# Mutating a minibinder against a MoaD/ThiS family protein

The target is a MoaD/ThiS family protein from Thermoprotei.

Target sequence: MKVKIRLYALLKDLYGLSEEVLEFNEDRVSVEKILQKISEKNDKIRDFMRSRGESIIILLNGVYAPPDTLVRDGDTLDLLPPASGGS

Starting binder: DEERVKDLISYGNLFLDQINQNRDKEHKRKIIDSALMVLRFILSQTDDPAEKAVLKRFLKRFRRMRKAL

Modelled complex:
Amino acid sequence: MKVKIRLYALLKDLYGLSEEVLEFNEDRVSVEKILQKISEKNDKIRDFMRSRGESIIILLNGVYAPPDTLVRDGDTLDLLPPASGGS
Amino acid sequence: DEERVKDLISYGNLFLDQINQNRDKEHKRKIIDSALMVLRFILSQTDDPAEKAVLKRFLKRFRRMRKAL
């Protein structure tokens, strides 16, 4: 399956790209597995996920998606940190 | 902070783009409800007046869209 990920705000800066198409052998993968793959590819994302990963808002085709949500071929995943990062 | 305001504008536009790409009324409703939830949460976490203004403007727009749906 192929999924388009789009990264916003701080995550875009850490990743170095605003979007990328990821490919998996499975027909469906969880949001959590997609985040693990991104973390394996990028040390800055991995460090952010370790310290603040629970603050990231995940949208699947514009709809809030918990980590166990299954993602299918052609889906778009948007990754939004809180804009201020905390007060 | 102007960079944070730009980020929040991109969040609102993300939801608008997804709504405009979807033909299914029920999926549009879910996107709007997600937008309301997410933007309200972010609004509760910021003290900056410019950030609040952007968030409140998008929230007003999404509330109107939800009612019209």

All structures and binding effects here are model predictions, and experiments might show something different.

1. Q: What is your best estimate: does S34D + E51K strengthen, weaken or preserve binding? A: It weakens it greatly, by this estimate, and no reliable pose remains. The binder's S34, in helix 2, lies against target V63 and hydrogen-bonds to the backbone of target Y64. A charged aspartate may fit poorly in that close space. The binder's E51, in helix 3, only grazes target S84, but its charge reversal could also contribute. The starting design stays the running best.

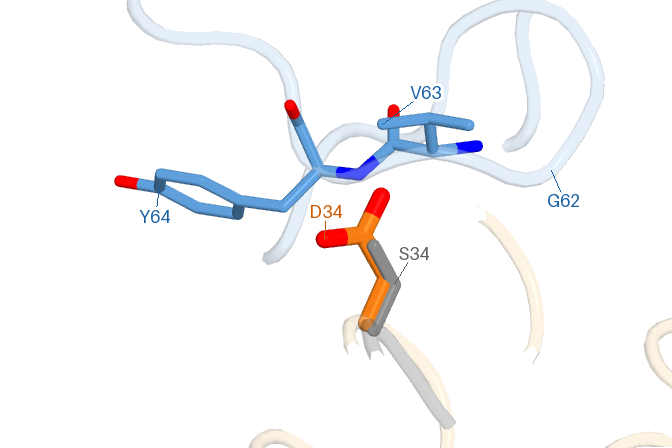
S34D overlaid on the earlier pose near target G62, V63 and Y64, with the old side chain gray, the new one orange and target residues blue. Each close-up shows one of several predicted models, with close polar atoms joined by dashes; a bond that most other predictions lack is treated as absent in the text.

2. Q: Does L8F + F15Y + Q45R + T46N damage the interface? A: Yes, binding likely suffers badly. In binder helix 1, F8 still meets target A83 and Y15 still meets target L59. Binder position 45 has no lasting contact either way, and loop position 46 loses only a faint touch on target S84. These contacts do not explain the drop, though a new hydroxyl beside the nonpolar L59 could be costly. Nothing is kept.

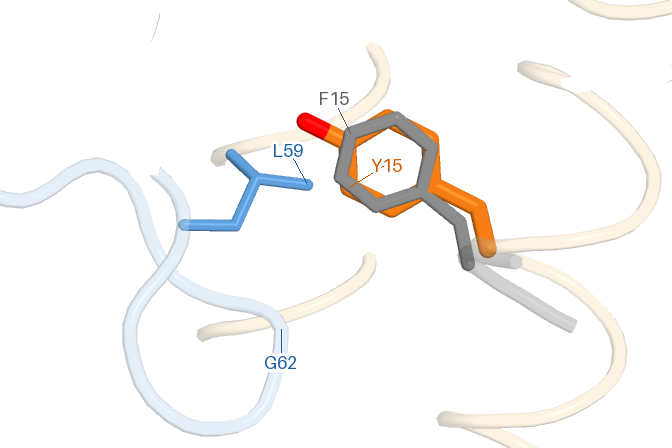
F15Y beside target L59 and G62.

3. Q: Would you expect Y11E + L14I + F15I + Q18P to loosen the binder's hold? A: Yes, the predicted hold loosens drastically, with no dependable pose, so the set is dropped. All four sit on the binding face of helix 1. In the running best, Y11 rests on target Y8 and L80 and hydrogen-bonds to the target's P81 backbone. Binder L14 covers target Y8, L59, D78 and L80, binder F15 meets target L59, and binder Q18 meets target N61 and G62. Losing two aromatic rings probably strips this patch of cover, while proline can break the helix.

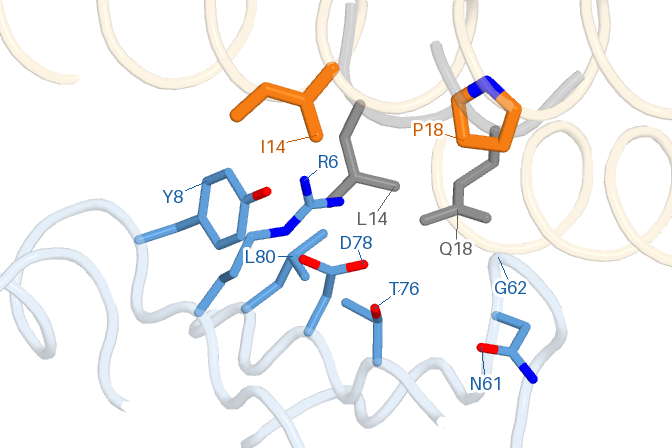
Q18P and L14I overlaid on the earlier pose, near target Y8, N61, G62, D78 and L80.

4. Q: Is I31Q + E51I positive, negative or null for affinity? A: Negative, most likely, and neither is kept. Binder Q31, in helix 2, still touches target G62, while binder I51 no longer brushes target S84. Binder Q18 gains a hydrogen bond to target D78 but leaves G62, and binder L14 leaves target L59. A polar side chain at 31 may unsettle the neighboring packing by more than one hydrogen bond repays.

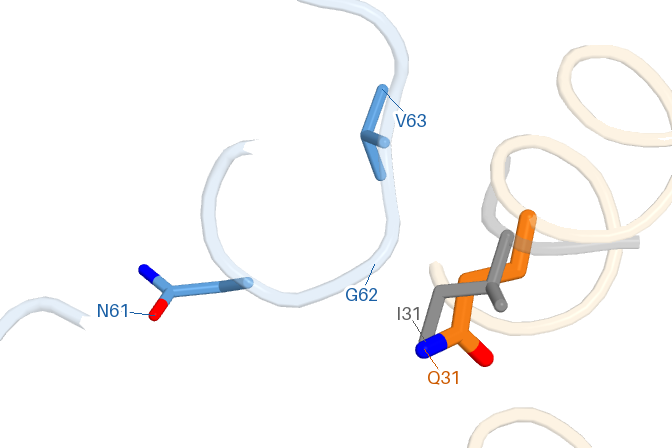
I31Q beside target N61, G62 and V63.

5. Q: A colleague thinks R4P + Y11M binds more poorly than the running best. Is that true? A: Yes, far more poorly in the prediction, which finds no settled pose. Methionine at binder position 11 is nonpolar, but lacks the ring that lies on target Y8 and L80 and the hydroxyl that presumably bonds to target P81. Proline replaces binder R4, which touches target S84, and may distort the start of helix 1. Both are discarded.

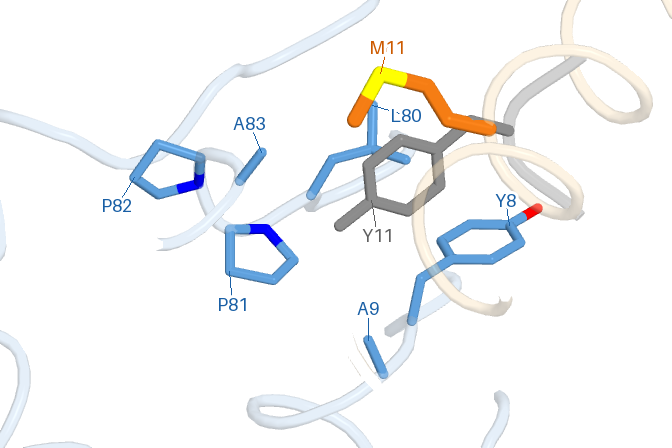
Y11M among target Y8, A9, L80 and P81.

6. Q: Is Y11W + F15L a stronger binder than the running best? A: No, it is predicted to be much weaker and cannot be placed with confidence. Both mutations look conservative. Yet tryptophan is bulkier than the binder's Y11 and may miss its bond to target P81, while leucine offers target L59 less surface than the binder's F15. Shape seems to matter here as well as hydrophobicity, and the pair is set aside.

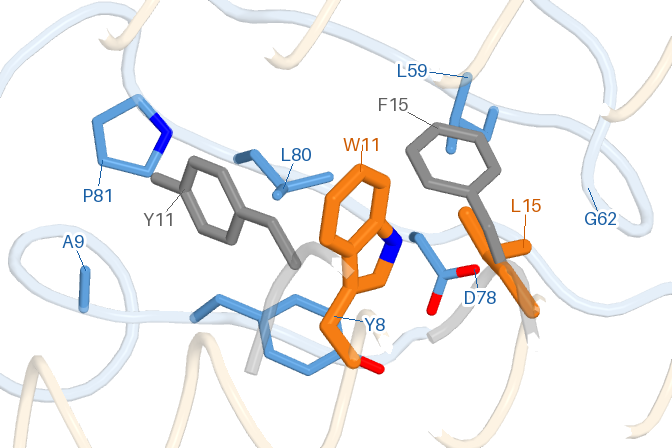
Y11W and F15L near target Y8, L59, L80 and P81.

7. Q: By your estimate, does L14V + I42T strengthen, weaken or preserve binding? A: It preserves it, by this estimate. The shorter binder V14 keeps target Y8 and D78 but no longer reaches L59 or L80, so those two contacts appear dispensable at this position. In helix 2, binder T42 grazes target A83 as isoleucine did. Binder E3 also comes near the like-charged target D13. With no gain, the running best stands.

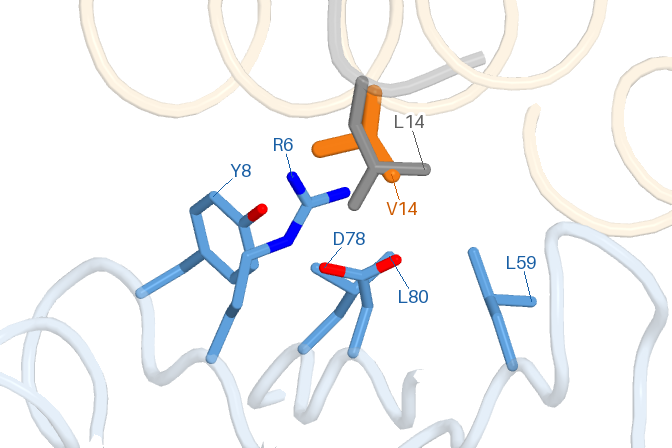
L14V near target Y8, L59, D78 and L80.

8. Q: Does D7V + S10V + L14A + H27Y damage the interface? A: Yes, binding likely suffers severely, and the pose becomes uncertain. In the running best, D7 touches target A9, S10 skims target Y8, and H27, in helix 2, hydrogen-bonds to the target's N61 backbone. Alanine at binder position 14 may be too small where valine suffices, and tyrosine at 27 may forfeit the bond. The causes cannot be separated, and all four are dropped.

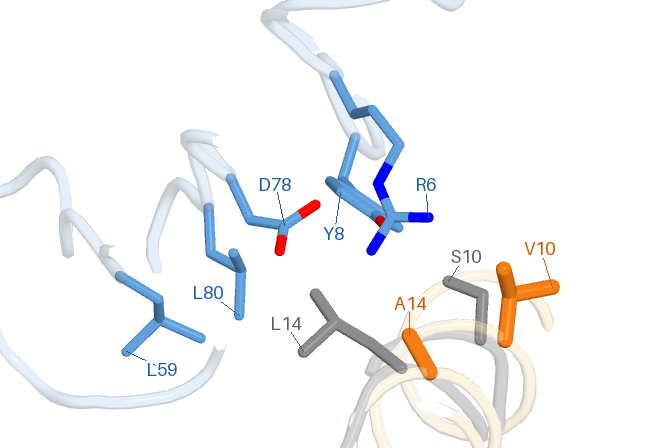
L14A and S10V overlaid on the earlier pose, near target Y8, L59, D78 and L80.

9. Q: Would you expect D17R + N22T + K30R + F41Y to loosen the hold? A: No, the predicted hold tightens, and all four enter the new running best. Binder R17, in helix 1, now brushes target Y8. In helix 2, binder R30 lies on target V63 as lysine did, and binder Y41 loses a faint contact with target I57. Binder loop position 22 stays clear of the target. The contacts explain little, though the added positive charge might suit nearby acidic residues such as target D78.

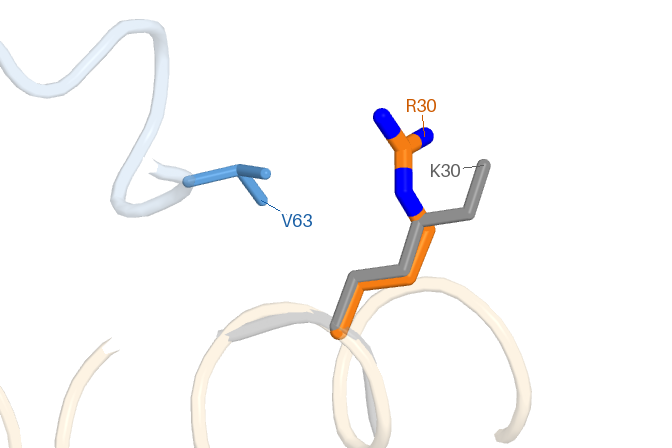
K30R beside target V63.

10. Q: How would you rate L14R + Q18L for affinity: positive, negative or null? A: Strongly negative, most likely, with no trustworthy pose. Binder L14 now sits on target Y8, L59 and D78. Arginine could in principle pair with D78, but it would also push a charge into a largely nonpolar patch. Leucine at binder position 18 removes a polar group beside the target's N61 and G62 loop. Neither is carried forward.

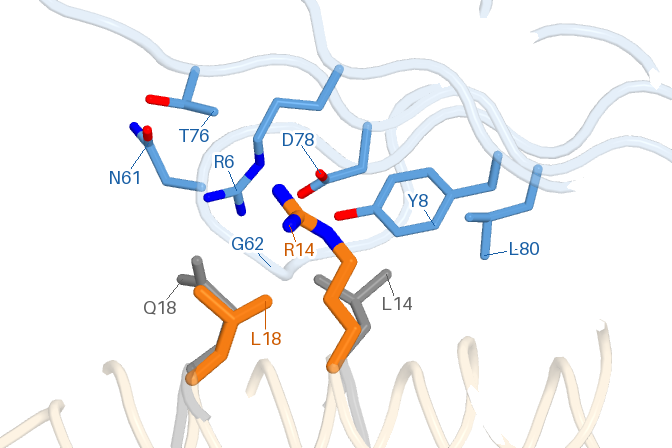
L14R and Q18L overlaid on the earlier pose, near target Y8, N61, G62 and D78.

11. Q: Is it true, as a colleague suspects, that R4F + Y11D + F15Y + Y41I binds more poorly than the running best? A: Yes, predicted binding falls steeply and no clear pose emerges. A short, charged aspartate at binder position 11 is unlikely to cover target Y8 and L80 or reach P81. F15Y again puts a hydroxyl near target L59. Binder R4's contact with target S84 is also at stake, whereas binder Y41 has no regular partner to lose. The set is discarded.

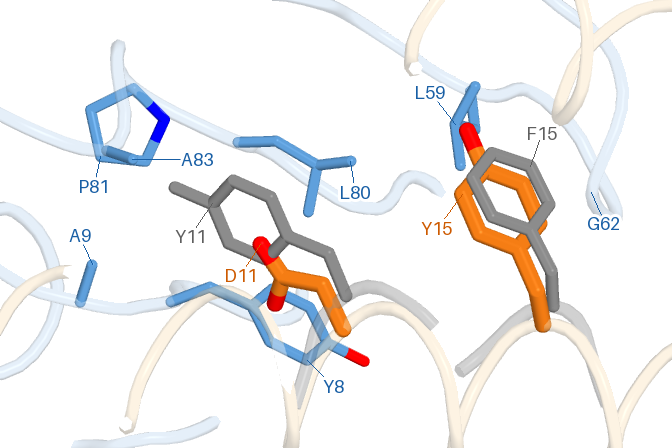
Y11D and F15Y overlaid on the earlier pose, near target Y8, L59, L80 and P81.

12. Q: Is R4Y + R17K a stronger binder than the running best? A: No, it is predicted to be about equivalent, so it is not adopted. Binder Y4 exchanges target S84 for P82 and A83, with a hydrogen bond to the A83 backbone. Binder K17 loses arginine's light touch on target Y8. Either these effects cancel, or the new contacts with the target's possibly mobile tail add little.

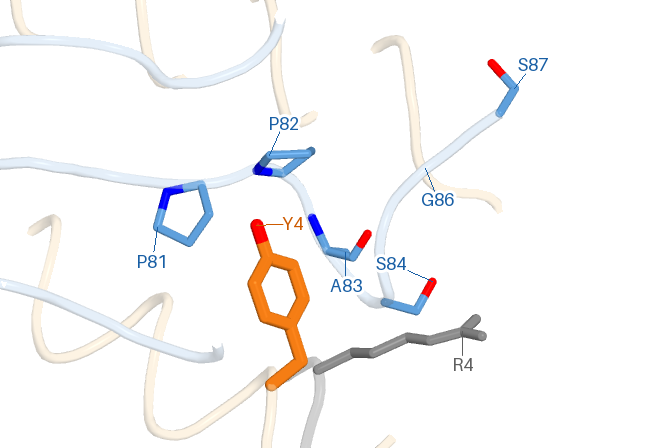
R4Y beside target P82, A83 and S84.

13. Q: What would you estimate for S10E + Q45L: stronger, weaker or preserved binding? A: Stronger, by this estimate, and both join the running best. Binder E10 lies against target Y8, which serine only skimmed. In helix 2, binder L45 reaches target P82, where glutamine had no lasting contact. Binder Y41 also settles on P82, while binder R4 leaves target S84. Fuller cover of the tyrosine and proline rings plausibly explains the gain, though neither mutation is tested alone.

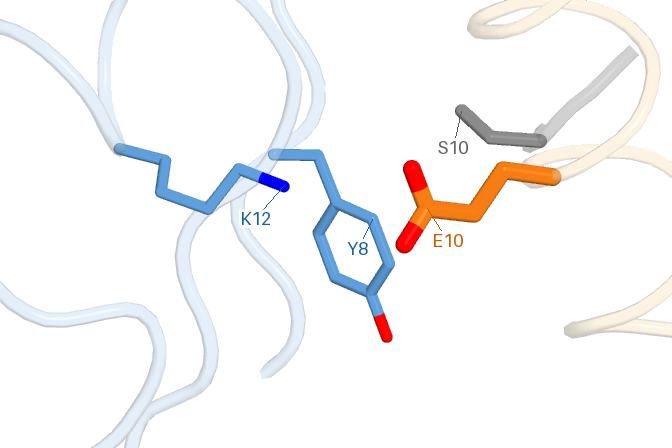
S10E near target Y8 and K12.

14. Q: Does L8F + K67R damage the interface? A: No, binding likely holds, and the running best is unchanged. Binder L8 no longer has a regular contact, and the larger phenylalanine reaches target A83, though an alanine offers little surface to bury. Binder position 67, in helix 3, stays off the target. This hints that the other mutations drive the loss in step 2, although the background differs.

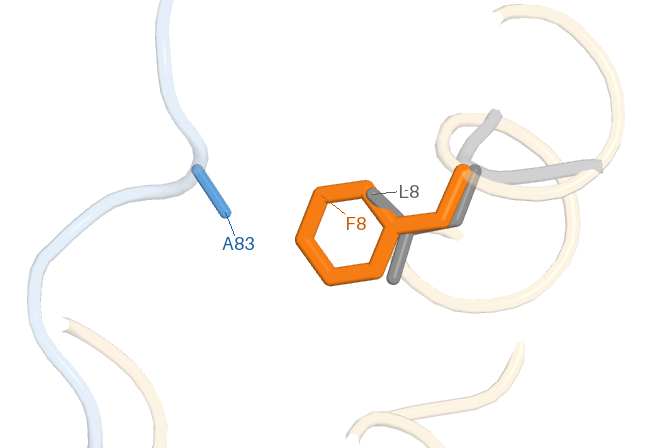
L8F beside target A83.

15. Q: Would you expect E3Q + L8F to loosen the hold? A: No, the predicted hold is about the same, and neither is kept. Binder F8 again meets target A83, and binder position 3, early in helix 1, has no stable contact with or without its charge. Binder Y11 adds packing against target P81, and binder L14 against target L80. Extra contacts evidently need not improve the prediction.

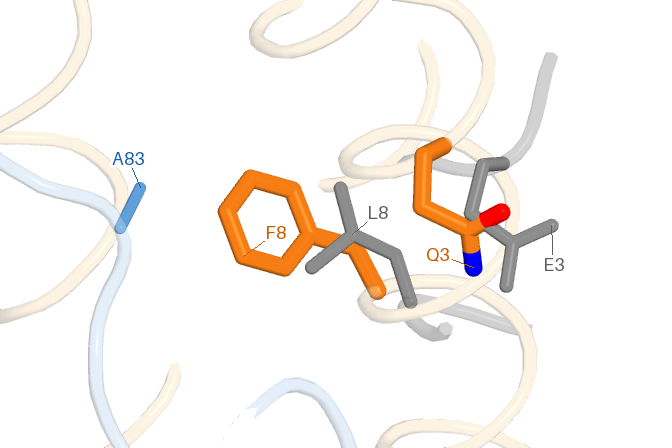
L8F and E3Q, with target A83.

16. Q: Would you call L14I + F15E + H27M + L45N positive, negative or null for affinity? A: Very negative, most likely, and no convincing pose survives. Binder E15 would set a charge against target L59, and binder N45 a polar amide against target P82. Binder M27 lacks histidine's ring nitrogens for bonding to the target's N61 backbone, and binder I14 changes the shape facing target Y8 and D78. Any of these could contribute, and all are dropped.

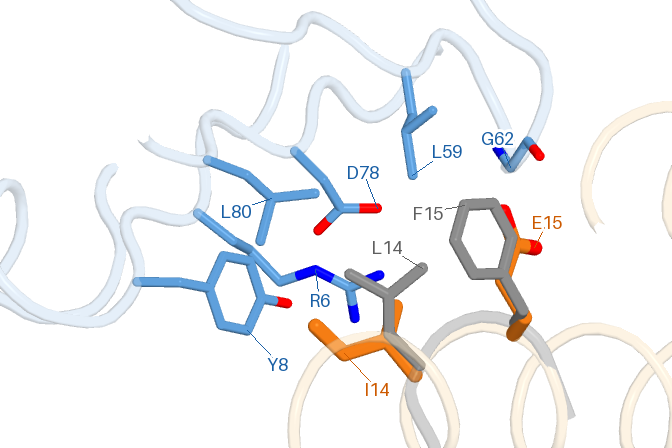
L14I and F15E near target Y8, L59, D78 and L80.

17. Q: A colleague expects L36I + A50G to bind more poorly than the running best. Do you agree? A: No, predicted binding is comparable. Binder positions 36, in helix 2, and 50, in helix 3, make no lasting target contact before or after, which probably explains the tolerance. Binder L14 regains target L80 without evident benefit, and the running best stays.

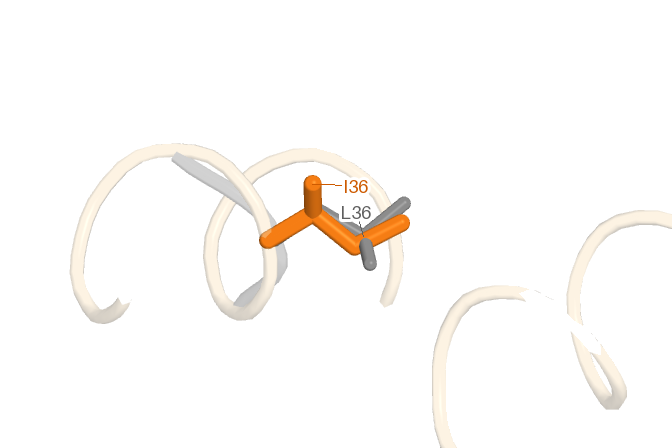
L36I, with no target residue close enough to be drawn.

The best design overall comes from step 13 and carries S10E + D17R + N22T + K30R + F41Y + Q45L. It is predicted to bind better than the starting design, with a confidently modelled interface.

Final binder: DEERVKDLIEYGNLFLRQINQTRDKEHKRRIIDSALMVLRYILSLTDDPAEKAVLKRFLKRFRRMRKAL

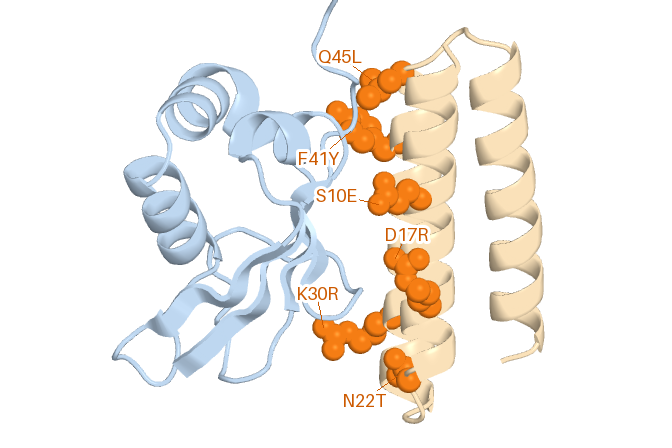
The final complex, with the target pale blue, the binder pale orange and the side chains that differ from the start as orange spheres.

What does this target want from a binder? The predictions favor a helix 1 that covers the target's strand residues Y8, L59 and L80. That means tyrosine at binder position 11, bonded to the target's P81 backbone, phenylalanine at 15, and a medium nonpolar side chain, leucine or valine, at 14. Every variant that replaces Y11 or F15 fares far worse, though always with other mutations present. Binder E10 adds cover on target Y8.

Along the target's loop from N61 to Y64, the predictions favor keeping the binder's Q18, its hydrogen-bonding H27 and small S34, the nonpolar I31 and M37, and a long side chain such as arginine at 30. Binder V38, Y41, I42 and L45 complete a largely nonpolar surface over target I57 and P82.

The predictions argue against charges at binder positions 11, 14, 15 and 34, proline in helix 1, and polar replacements at 31 or 45. Adding aromatic rings at binder positions 4 or 8 to reach target A83 brings no clear predicted gain.